Scientist: The target is the bacterial ribonuclease VapC: MRALLDVNVLIALMDAGHAHHQIAMNWLDKNLSSGWASCPITQNGCIRIMSQPSYPGALPVAHVAERLAEASESVEHEFWPDSISLLDSGVFNWSSMLGHRQVTDIYLLTLALQHQARFVTLDRRITIDSVKGATAEQLIYLHG

The starting antibody Fv, numbered sequentially along each chain, is: VH: EVKLVESGGDLVKPGGSLKLSCAASGFTIRSYQMSWVRQTPDKRLEWVATIMRIFSFIYYPDSVKGRFTISRDNAKNTLYLQIDSLKSEDTAIYFCARYTSYDGDVYWGQGTSVTVSS VL: DIVMTQSPATLSVTPGDRVSLSCRASQTIDNNLHWYQQKSHESPRLLIKFASTLESGIPSRFSGSGSGSDFTLSINSVEPEDVGVYYCQNVLILPFTFGGGTKLEIK

Folding the sequences together gives this model.
């Protein structure tokens, strides 16, 4: 299954000083033949966060964008446009959400399900039960 | 047949610079994790640079960071190591190596000799 | 950095002997350890990958064992062509550090 990489995974891959850099790189290298994906939210999030003045070793916006574009030119990468409304009834289990911090992750997991793919994240706060029809194989936590 | 052939080793003075090359055949260099490993005269092996196939990420140990630059030319299927501000402790045989993380295979070239003499 | 410590530094043997070479990591690396043989004037040759997996084309008299931080390379009947230096390598976390080597020689 192709892997939609969460914003936090993309950041970990893009920054050699990141605490989870080698774990993310090792995972993607082992799974590269299955392919990976990005979408407008993950691209925007990666570029915006890594260019913030408060980010350790922050880079200019154009530099982050250029590096991410270069990575996305590989045959293993797919771009997925946004195709899901969070307001669409029957897709999300809003009663199982614990807080505002999971809203983007739930969207991304749903986008991955639409592509019959898996969502890869460093965030353990999202559960498979948040999205109807998700299976355990479709949500990958890096870190165990 | 996988082959790695290093070249560009020389006798150089401290403070100088040198560029090593590794010509790869039998595989596409862009598709693999590529490394430089050196062997000093006392037979110690030291990993000194890696370039990943993913995101073209580059790693150095602290002992060489800022002086060593790994790069690749995918059109020429060639790996490079630029060594600046050469020190006597950089005297070594330099090997390029191809590493595959999923099955652990490692292929080595024959090496190229660098001597730094004051 | 993970420090790899090999012992003994030199091992003198008679052909046919069973020998064991030790490698210790300064922290756990699970099974992420490779073993190499280097003969005089040659590049290193991969023998064992991931602590215990024999590389293709390597004689079955070589075997590897251990996990975590303590690892052993065994040769169950040493042959004259086994003379050389043996290295272990951490392959868990960069830098992929090597041990100092064990020299195997014939008495």
């Amino acid at each position: 299954m192709r892997a939609l990489l969460d914003v936090n995974v993309l950041i970990a891959l893009m920054d050699a000083g990141h605490a989870h850099h080698q774990i993310a790189m090792n995972w993607l290298d082992k799974n590269l033949s299955s392919g990976w994906a990005s979408c407008p939210i993950t691209q925007n999030g990666c570029i915006r966060i890594m260019s913030q003045p408060s980010y350790p070793g922050a880079l200019p916006v154009a530099h982050v964008a250029e590096r991410l574009a270069e990575a996305s030119e590989s045959v293993e990468h797919e771009f997925w446009p946004d195709s899901i409304s969070l307001l669409d009834s029957g897709v999300f289990n809003w009663s199982s959400m614990l807080g505002h911090r999971q809203v983007t992750d739930i969207y991304l997991l749903t986008l991955a399900l639409q592509h019959q793919a898996r969502f890869v994240t460093l965030d353990r706060r999202i559960t498979i039960d948040s999205v109807k029809g998700a299976t355990a194989e479709q949500l990958i936590y890096l870190h165990g | 047949e996988v082959k790695l052939v290093e070249s560009g080793g020389d006798l150089v003075k401290p403070g100088g610079s040198l560029k090593l090359s590794c010509a790869a055949s039998g595989f596409t260099i862009r598709s693999y994790q590529m490394s430089w490993v050196r062997q000093t005269p006392d037979k110690r092996l030291e990993w000194v640079a890696t370039i990943m196939r993913i995101f073209s990420f580059i790693y150095y140990p602290d002992s060489v960071k800022g002086r060593f630059t790994i790069s690749r030319d995918n059109a020429k299927n060639t790996l490079y190591l630029q060594i600046d501000s050469l020190k006597s402790e950089d005297t070594a045989i330099y090997f390029c190596a191809r590493y595959t993380s999923y099955d652990g295979d490692v292929y080595w070239g024959q090496g190229t000799s660098v001597t730094v003499s004051s | 950095d993970i420090v790899m410590t090999q012992s003994p530094a030199t091992l003198s043997v008679t052909p046919g002997d069973r020998v064991s070479l030790s490698c210790r990591a300064s922290q756990t690396i699970d099974n992420n350890l490779h073993w190499y043989q280097q003969k005089s004037h040659e590049s290193p040759r991969l023998l064992i990958k991931f602590a215990s997996t024999l590389e293709s084309g390597i004689p079955s008299r070589f075997s590897g064992s251990g996990s975590g931080s303590d690892f052993t390379l065994s040769i169950n009947s040493v042959e004259p062509e086994d003379v050389g230096v043996y290295y272990c390598q951490n392959v868990l976390i960069l830098p992929f550090t090597f041990g100092g080597g064990t020299k195997l020689e014939i008495k």

Colleague: Every structure and binding outcome here is an in silico prediction from a model, with nothing measured.

Scientist: With H: for the heavy chain, L: for the light chain and no prefix for target residues, the first step is H:M52->N/H:I54->L. What happens?

Colleague: Predicted binding is greatly reduced, so the starting design remains our reference, the best so far. In its CDR-H2, H:M52 rests on the target's M25, while H:I54 fits against M25, L28, D29 and L32. The mutations may disturb this largely hydrophobic fit, but the variant cannot be placed reliably, so its contacts are unknown.

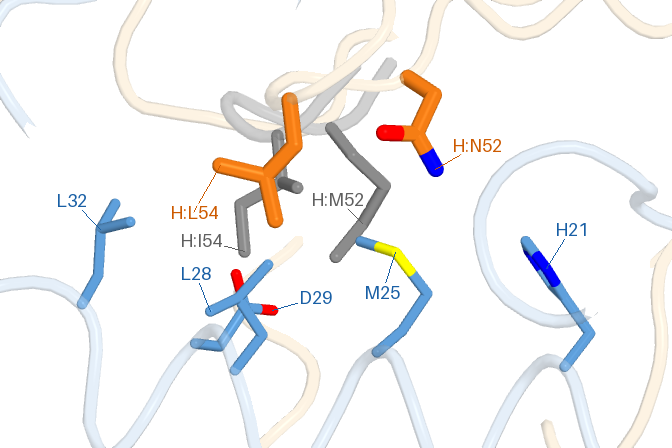
H:M52->N/H:I54->L is shown with target H21, M25, L28, D29 and L32, with old side chains gray, new ones orange and target residues blue. Here and below, any dashes link polar atoms that lie close in one sampled model; the text counts only contacts that most of the models share.

Scientist: What about H:F55->M/H:F57->S/H:Y59->S?

Colleague: It scores far below the reference. H:F55 normally sits against L13, M14, W36 and A71, H:F57 covers L13, M14, A16, H21 and M25, and H:Y59 hydrogen-bonds to H21. The new arrangement is uncertain. Removing all these CDR-H2 rings probably sacrifices buried surface, though they need not matter equally.

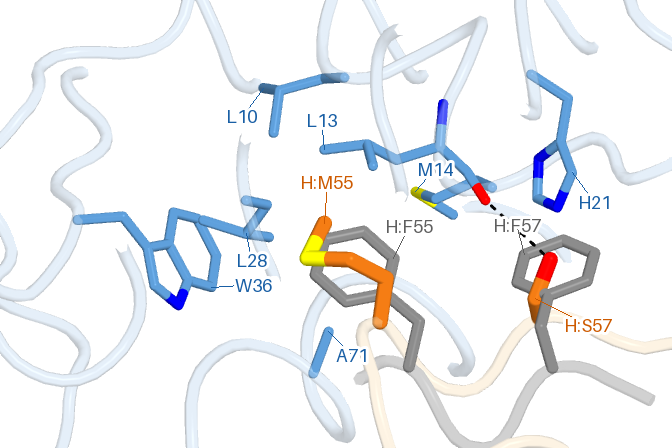
H:F55->M/H:F57->S appears with target L10, L13, M14, H21, L28, W36 and A71.

Scientist: And H:I54->L on its own?

Colleague: It underperforms in silico, though less severely than when paired with H:M52->N. No dependable pose emerges. Leucine is as large as isoleucine and similarly hydrophobic but branches farther from the backbone, so the helical surface around M25, L28 and L32 seems sensitive to shape.

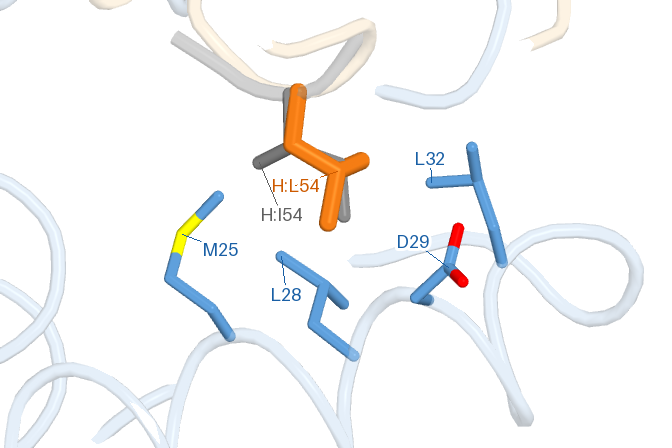
H:I54->L is drawn beside target M25, L28, D29 and L32.

Scientist: How does H:I54->N compare?

Colleague: The modelled interaction gets much weaker than the reference's. The asparagine's contacts cannot be assigned, but a polar amide is plausibly a poor substitute for isoleucine against methionine and leucines, where it would shed water with little compensation.

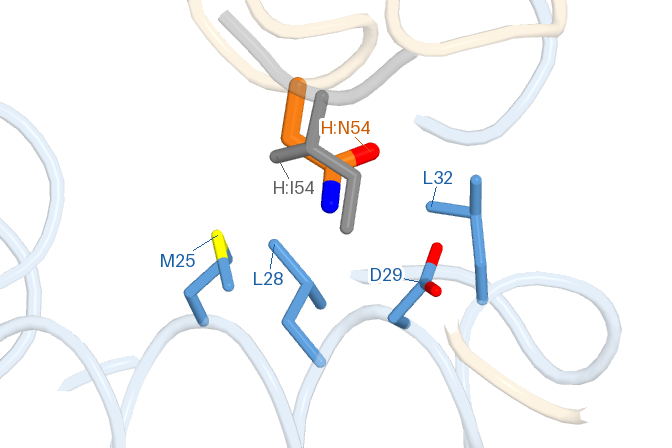
H:I54->N is shown among target M25, L28, D29 and L32.

Scientist: What comes of H:F55->K/L:L94->M?

Colleague: It is far inferior by the score, with no trustworthy placement. Lysine brings a charge to the position where phenylalanine meets L13, M14 and W36, a likely penalty. L:L94 in CDR-L3 bonds to Q22 through its backbone, which methionine could also do, but the mutations' effects are not separated.

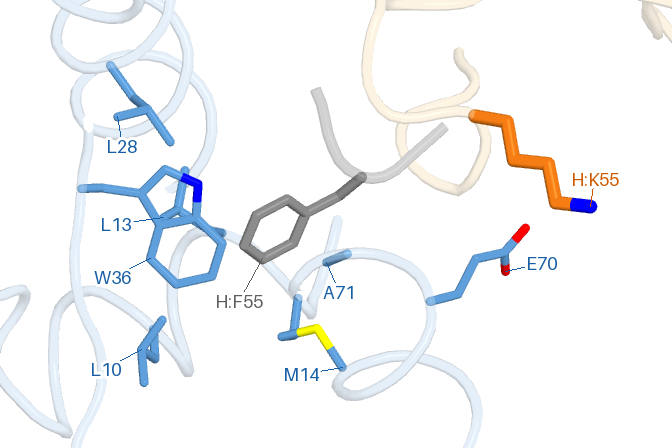
H:F55->K is laid onto the earlier design's pose, with target L10, L13, M14, L28, W36, E70 and A71.

Scientist: In CDR-H3, what does H:S101->Y do?

Colleague: Predicted binding is reduced. The small serine hydrogen-bonds to D29, and a tyrosine ring may be too bulky so close to the target helix. That is an inference, since the variant's position on the target is unresolved.

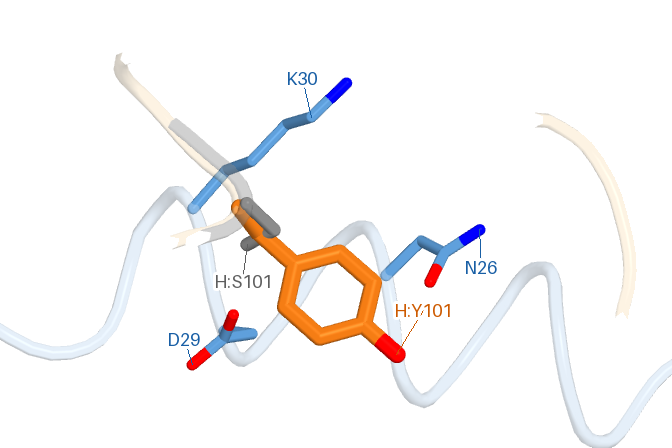
H:S101->Y is overlaid on the earlier design's pose, beside target N26, D29 and K30.

Scientist: And next door, H:Y102->E?

Colleague: It outperforms the starting design in silico and becomes the reference. The tyrosine lies against K30, whereas the glutamate only grazes D29, K30 and S33. Its negative charge may suit the nearby lysine, but no salt bridge appears, so the contacts alone don't explain the gain.

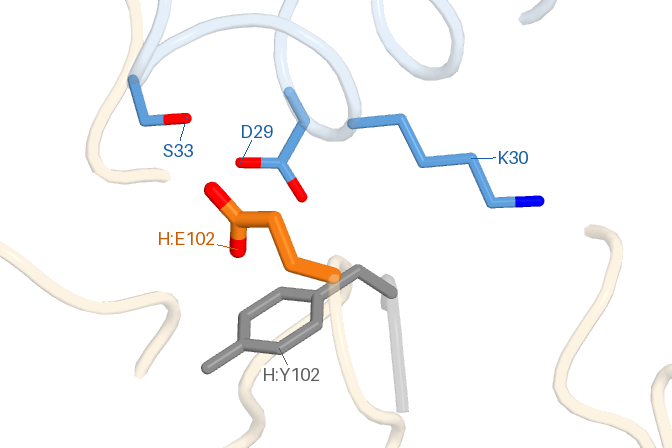
H:Y102->E appears with target D29, K30 and S33.

Scientist: From there, how does H:R53->N/H:F57->E/H:S101->D fare?

Colleague: It scores far below the reference and yields no reliable pose. H:R53 in CDR-H2 forms a salt bridge with D29, bonds to its backbone and leans on L32. Asparagine lacks that charge and reach. Aspartate at H:101 could also repel D29, while glutamate at H:57 would face a mostly nonpolar patch.

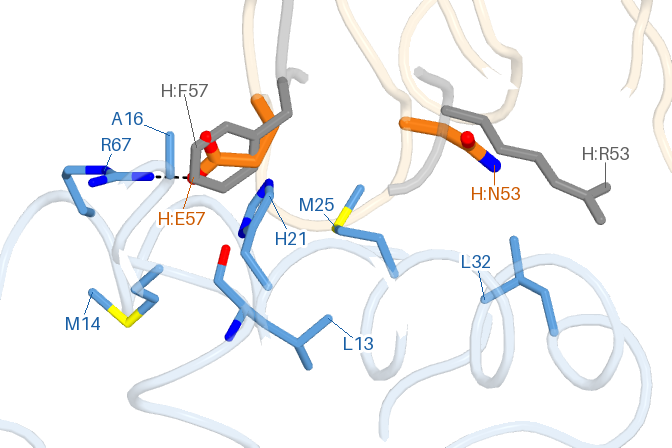
H:R53->N/H:F57->E is drawn with target L13, M14, A16, H21, M25, L32 and R67.

Scientist: What about H:R53->M/H:F57->Q/L:L92->T?

Colleague: The modelled interaction gets weaker. Methionine at H:53 keeps the contact with L32 but loses the salt bridge and hydrogen bond to D29. Glutamine at H:57 retains only H21, and L:92 in CDR-L3 gives up its backbone hydrogen bond to N26. Any of these losses could contribute.

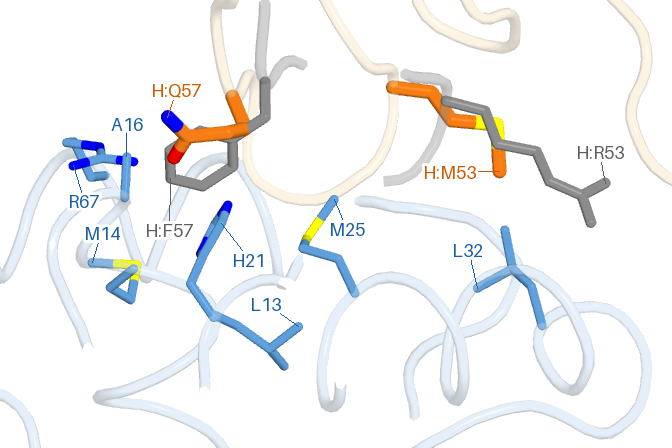
H:R53->M/H:F57->Q is shown beside target L13, M14, A16, H21, M25, L32 and R67.

Scientist: The next step is H:F55->I/H:S101->M/L:L92->M. Where does it land?

Colleague: It underperforms heavily in silico, and its contacts are undetermined. Isoleucine may not fill the space that H:F55 occupies by W36. Methionine at H:101 adds bulk where serine bonds to D29, and the light-chain mutation might shift the backbone that bonds to N26.

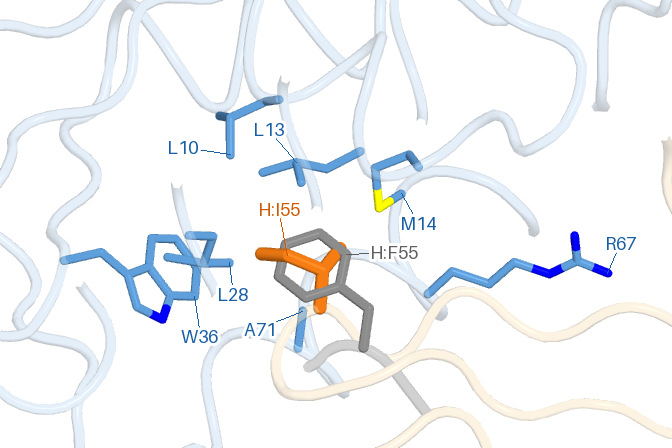
H:F55->I appears among target L10, L13, M14, L28, W36, R67 and A71.

Scientist: And H:M52->Q/H:S101->A/L:N32->D?

Colleague: Predicted binding is improved, and all three mutations join H:E102 in the reference. Glutamine at H:52 still rests on M25 and turns methionine's simple contact with D29 into a hydrogen bond. Alanine at H:101 loses serine's bond but nestles against D29 and K30. In CDR-L1, L:D32 forms a salt bridge with K30, which asparagine only brushes. H:E102 also settles against K30 and bonds to S33. Better polar pairing is a plausible cause, but no single mutation can take the credit.

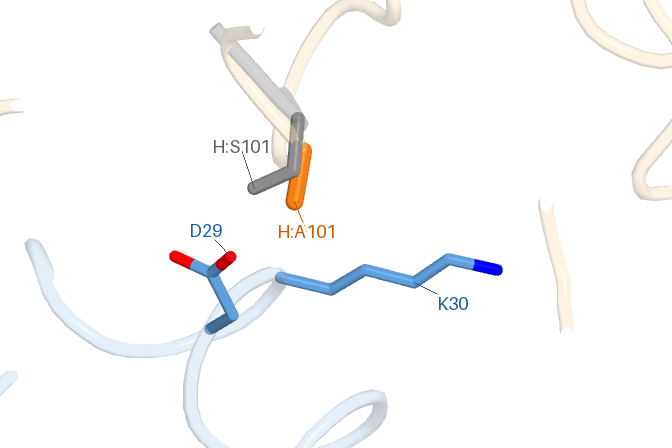
H:S101->A is drawn with target D29 and K30.

Scientist: What follows from H:Y59->D/L:D32->K?

Colleague: The modelled interaction gets far weaker, leaving no credible pose. Aspartate removes the tyrosine that lies against H21 and bonds to it. Lysine at L:32 replaces K30's salt-bridge partner with a like charge, which probably repels it.

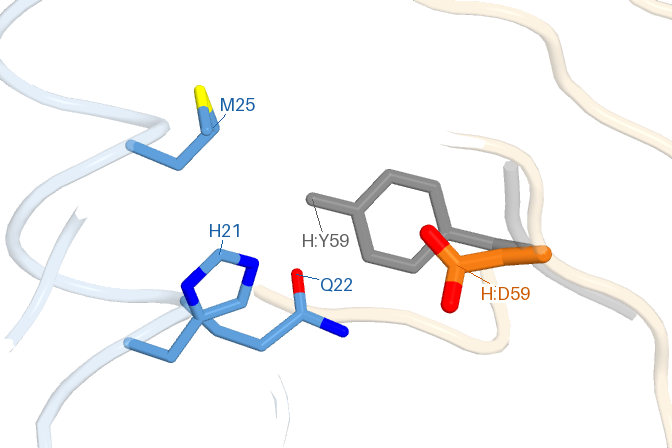
H:Y59->D is laid onto the earlier design's pose, with target H21, Q22 and M25.

Scientist: How about L:E55->V/L:V91->L?

Colleague: It is superior by the score, so both mutations enter the reference. L:55 in CDR-L2 has no stable target contact before or after, and L:91 in CDR-L3 only skims N26 either way. Elsewhere, H:F55 reaches L28, H:Y59 bonds to Q22 and the H:A101 backbone bonds to D29, while Q22 loses its contact with L:I93 and its bond to the L:L94 backbone. The effect looks indirect, perhaps a shift in how the loops sit.

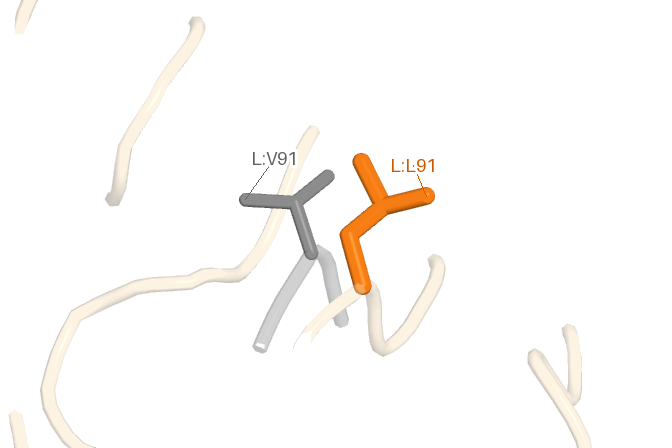
L:V91->L is shown with no target residue close enough to be drawn.

Scientist: What does H:Q52->T/H:F55->L/L:L92->W give?

Colleague: Predicted binding is sharply reduced. The shorter threonine loses M25 and D29. Leucine at H:55 keeps A71 but leaves L13, M14, L28 and W36, instead touching R67 and bonding to it through its own backbone. Tryptophan at L:92 meets I23 in place of N26. The hydrogen bonds just gained by H:Y59 and H:A101 also vanish, suggesting a broadly displaced interface.

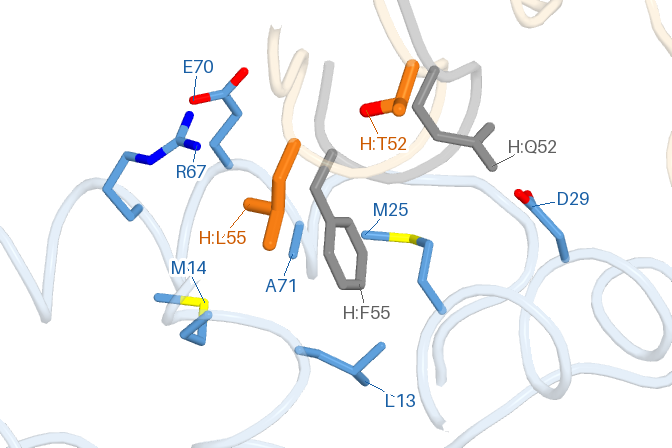
H:Q52->T/H:F55->L appears with target L13, M14, M25, D29, R67, E70 and A71.

Scientist: And the single mutation L:I93->L?

Colleague: It scores far below the reference. This CDR-L3 isoleucine has no lasting target contact, whereas leucine touches Q22, and the L:L92 backbone gains a bond to N26. However, H:F55 loses L28 and W36, and H:Y59 loses its bond to Q22. The local gain may come at the cost of the heavy chain's fit.

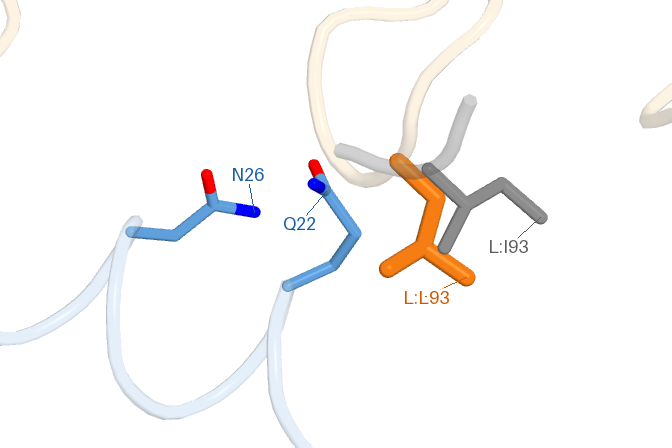
L:I93->L is drawn beside target Q22 and N26.

Scientist: What happens with H:F57->T?

Colleague: Predicted binding is essentially unchanged, and the reference keeps phenylalanine. The ring's broad coverage gives way to glancing contacts with L13, A16, H21, M25 and R67. H:F55 trades L28 for L68, and H:E102 gains a bond to the L32 backbone, while the bonds from H:Y59 to Q22 and H:A101 to D29 disappear. These shifts may offset one another, and the ring appears dispensable here.

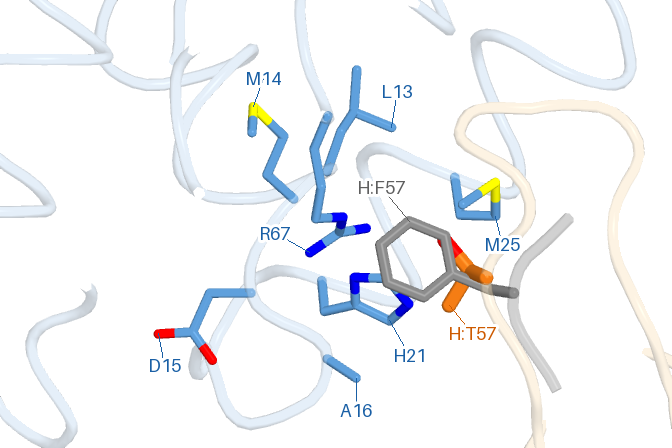
H:F57->T is shown with target L13, M14, D15, A16, H21, M25 and R67.

Scientist: Which design is best overall?

Colleague: The one carrying H:M52->Q/H:S101->A/H:Y102->E/L:N32->D/L:E55->V/L:V91->L. It scores far above the start and has a confidently predicted interface. Its sequence is: VH: EVKLVESGGDLVKPGGSLKLSCAASGFTIRSYQMSWVRQTPDKRLEWVATIQRIFSFIYYPDSVKGRFTISRDNAKNTLYLQIDSLKSEDTAIYFCARYTAEDGDVYWGQGTSVTVSS VL: DIVMTQSPATLSVTPGDRVSLSCRASQTIDNDLHWYQQKSHESPRLLIKFASTLVSGIPSRFSGSGSGSDFTLSINSVEPEDVGVYYCQNLLILPFTFGGGTKLEIK

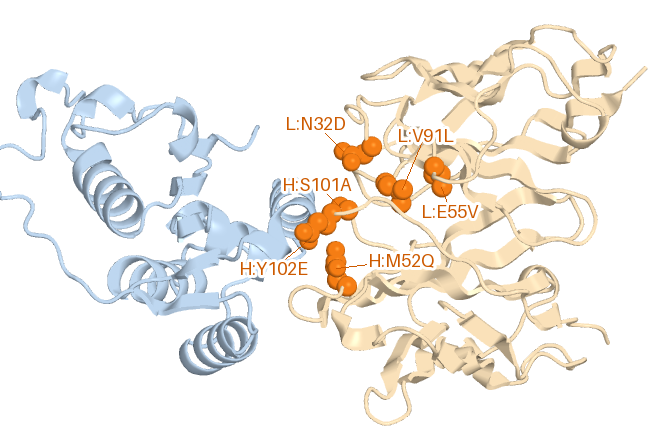
The whole final complex shows the target in pale blue and the binder in pale orange, with side chains that differ from the start as orange spheres.

Scientist: So what does this target want from a binder?

Colleague: The predictions favor a hydrophobic CDR-H2 core bordered by matched polar groups. Isoleucine at H:54 fits M25, L28 and L32, where even leucine underperforms. Phenylalanine at H:55 spans L13, M14, L28, W36 and A71. Every variant replacing it scores far lower, though each carries other mutations too. H:57 accepts either phenylalanine or threonine.

Around that core, the favored design meets D29 with arginine at H:53, glutamine at H:52 and a small residue at H:101. It offers K30 acidic neighbors at L:32 and H:102, and keeps tyrosine at H:59 for H21 and Q22. Much of this evidence comes from combined mutations, as does the apparently indirect benefit of L:V55 with L:L91.

The predictions argue against polar or charged residues at H:54 and H:55, bulk at H:101, and like charges facing D29 or K30. They also favor keeping isoleucine at L:93, where a conservative swap at a position with no steady target contact is enough to weaken the modelled interaction greatly.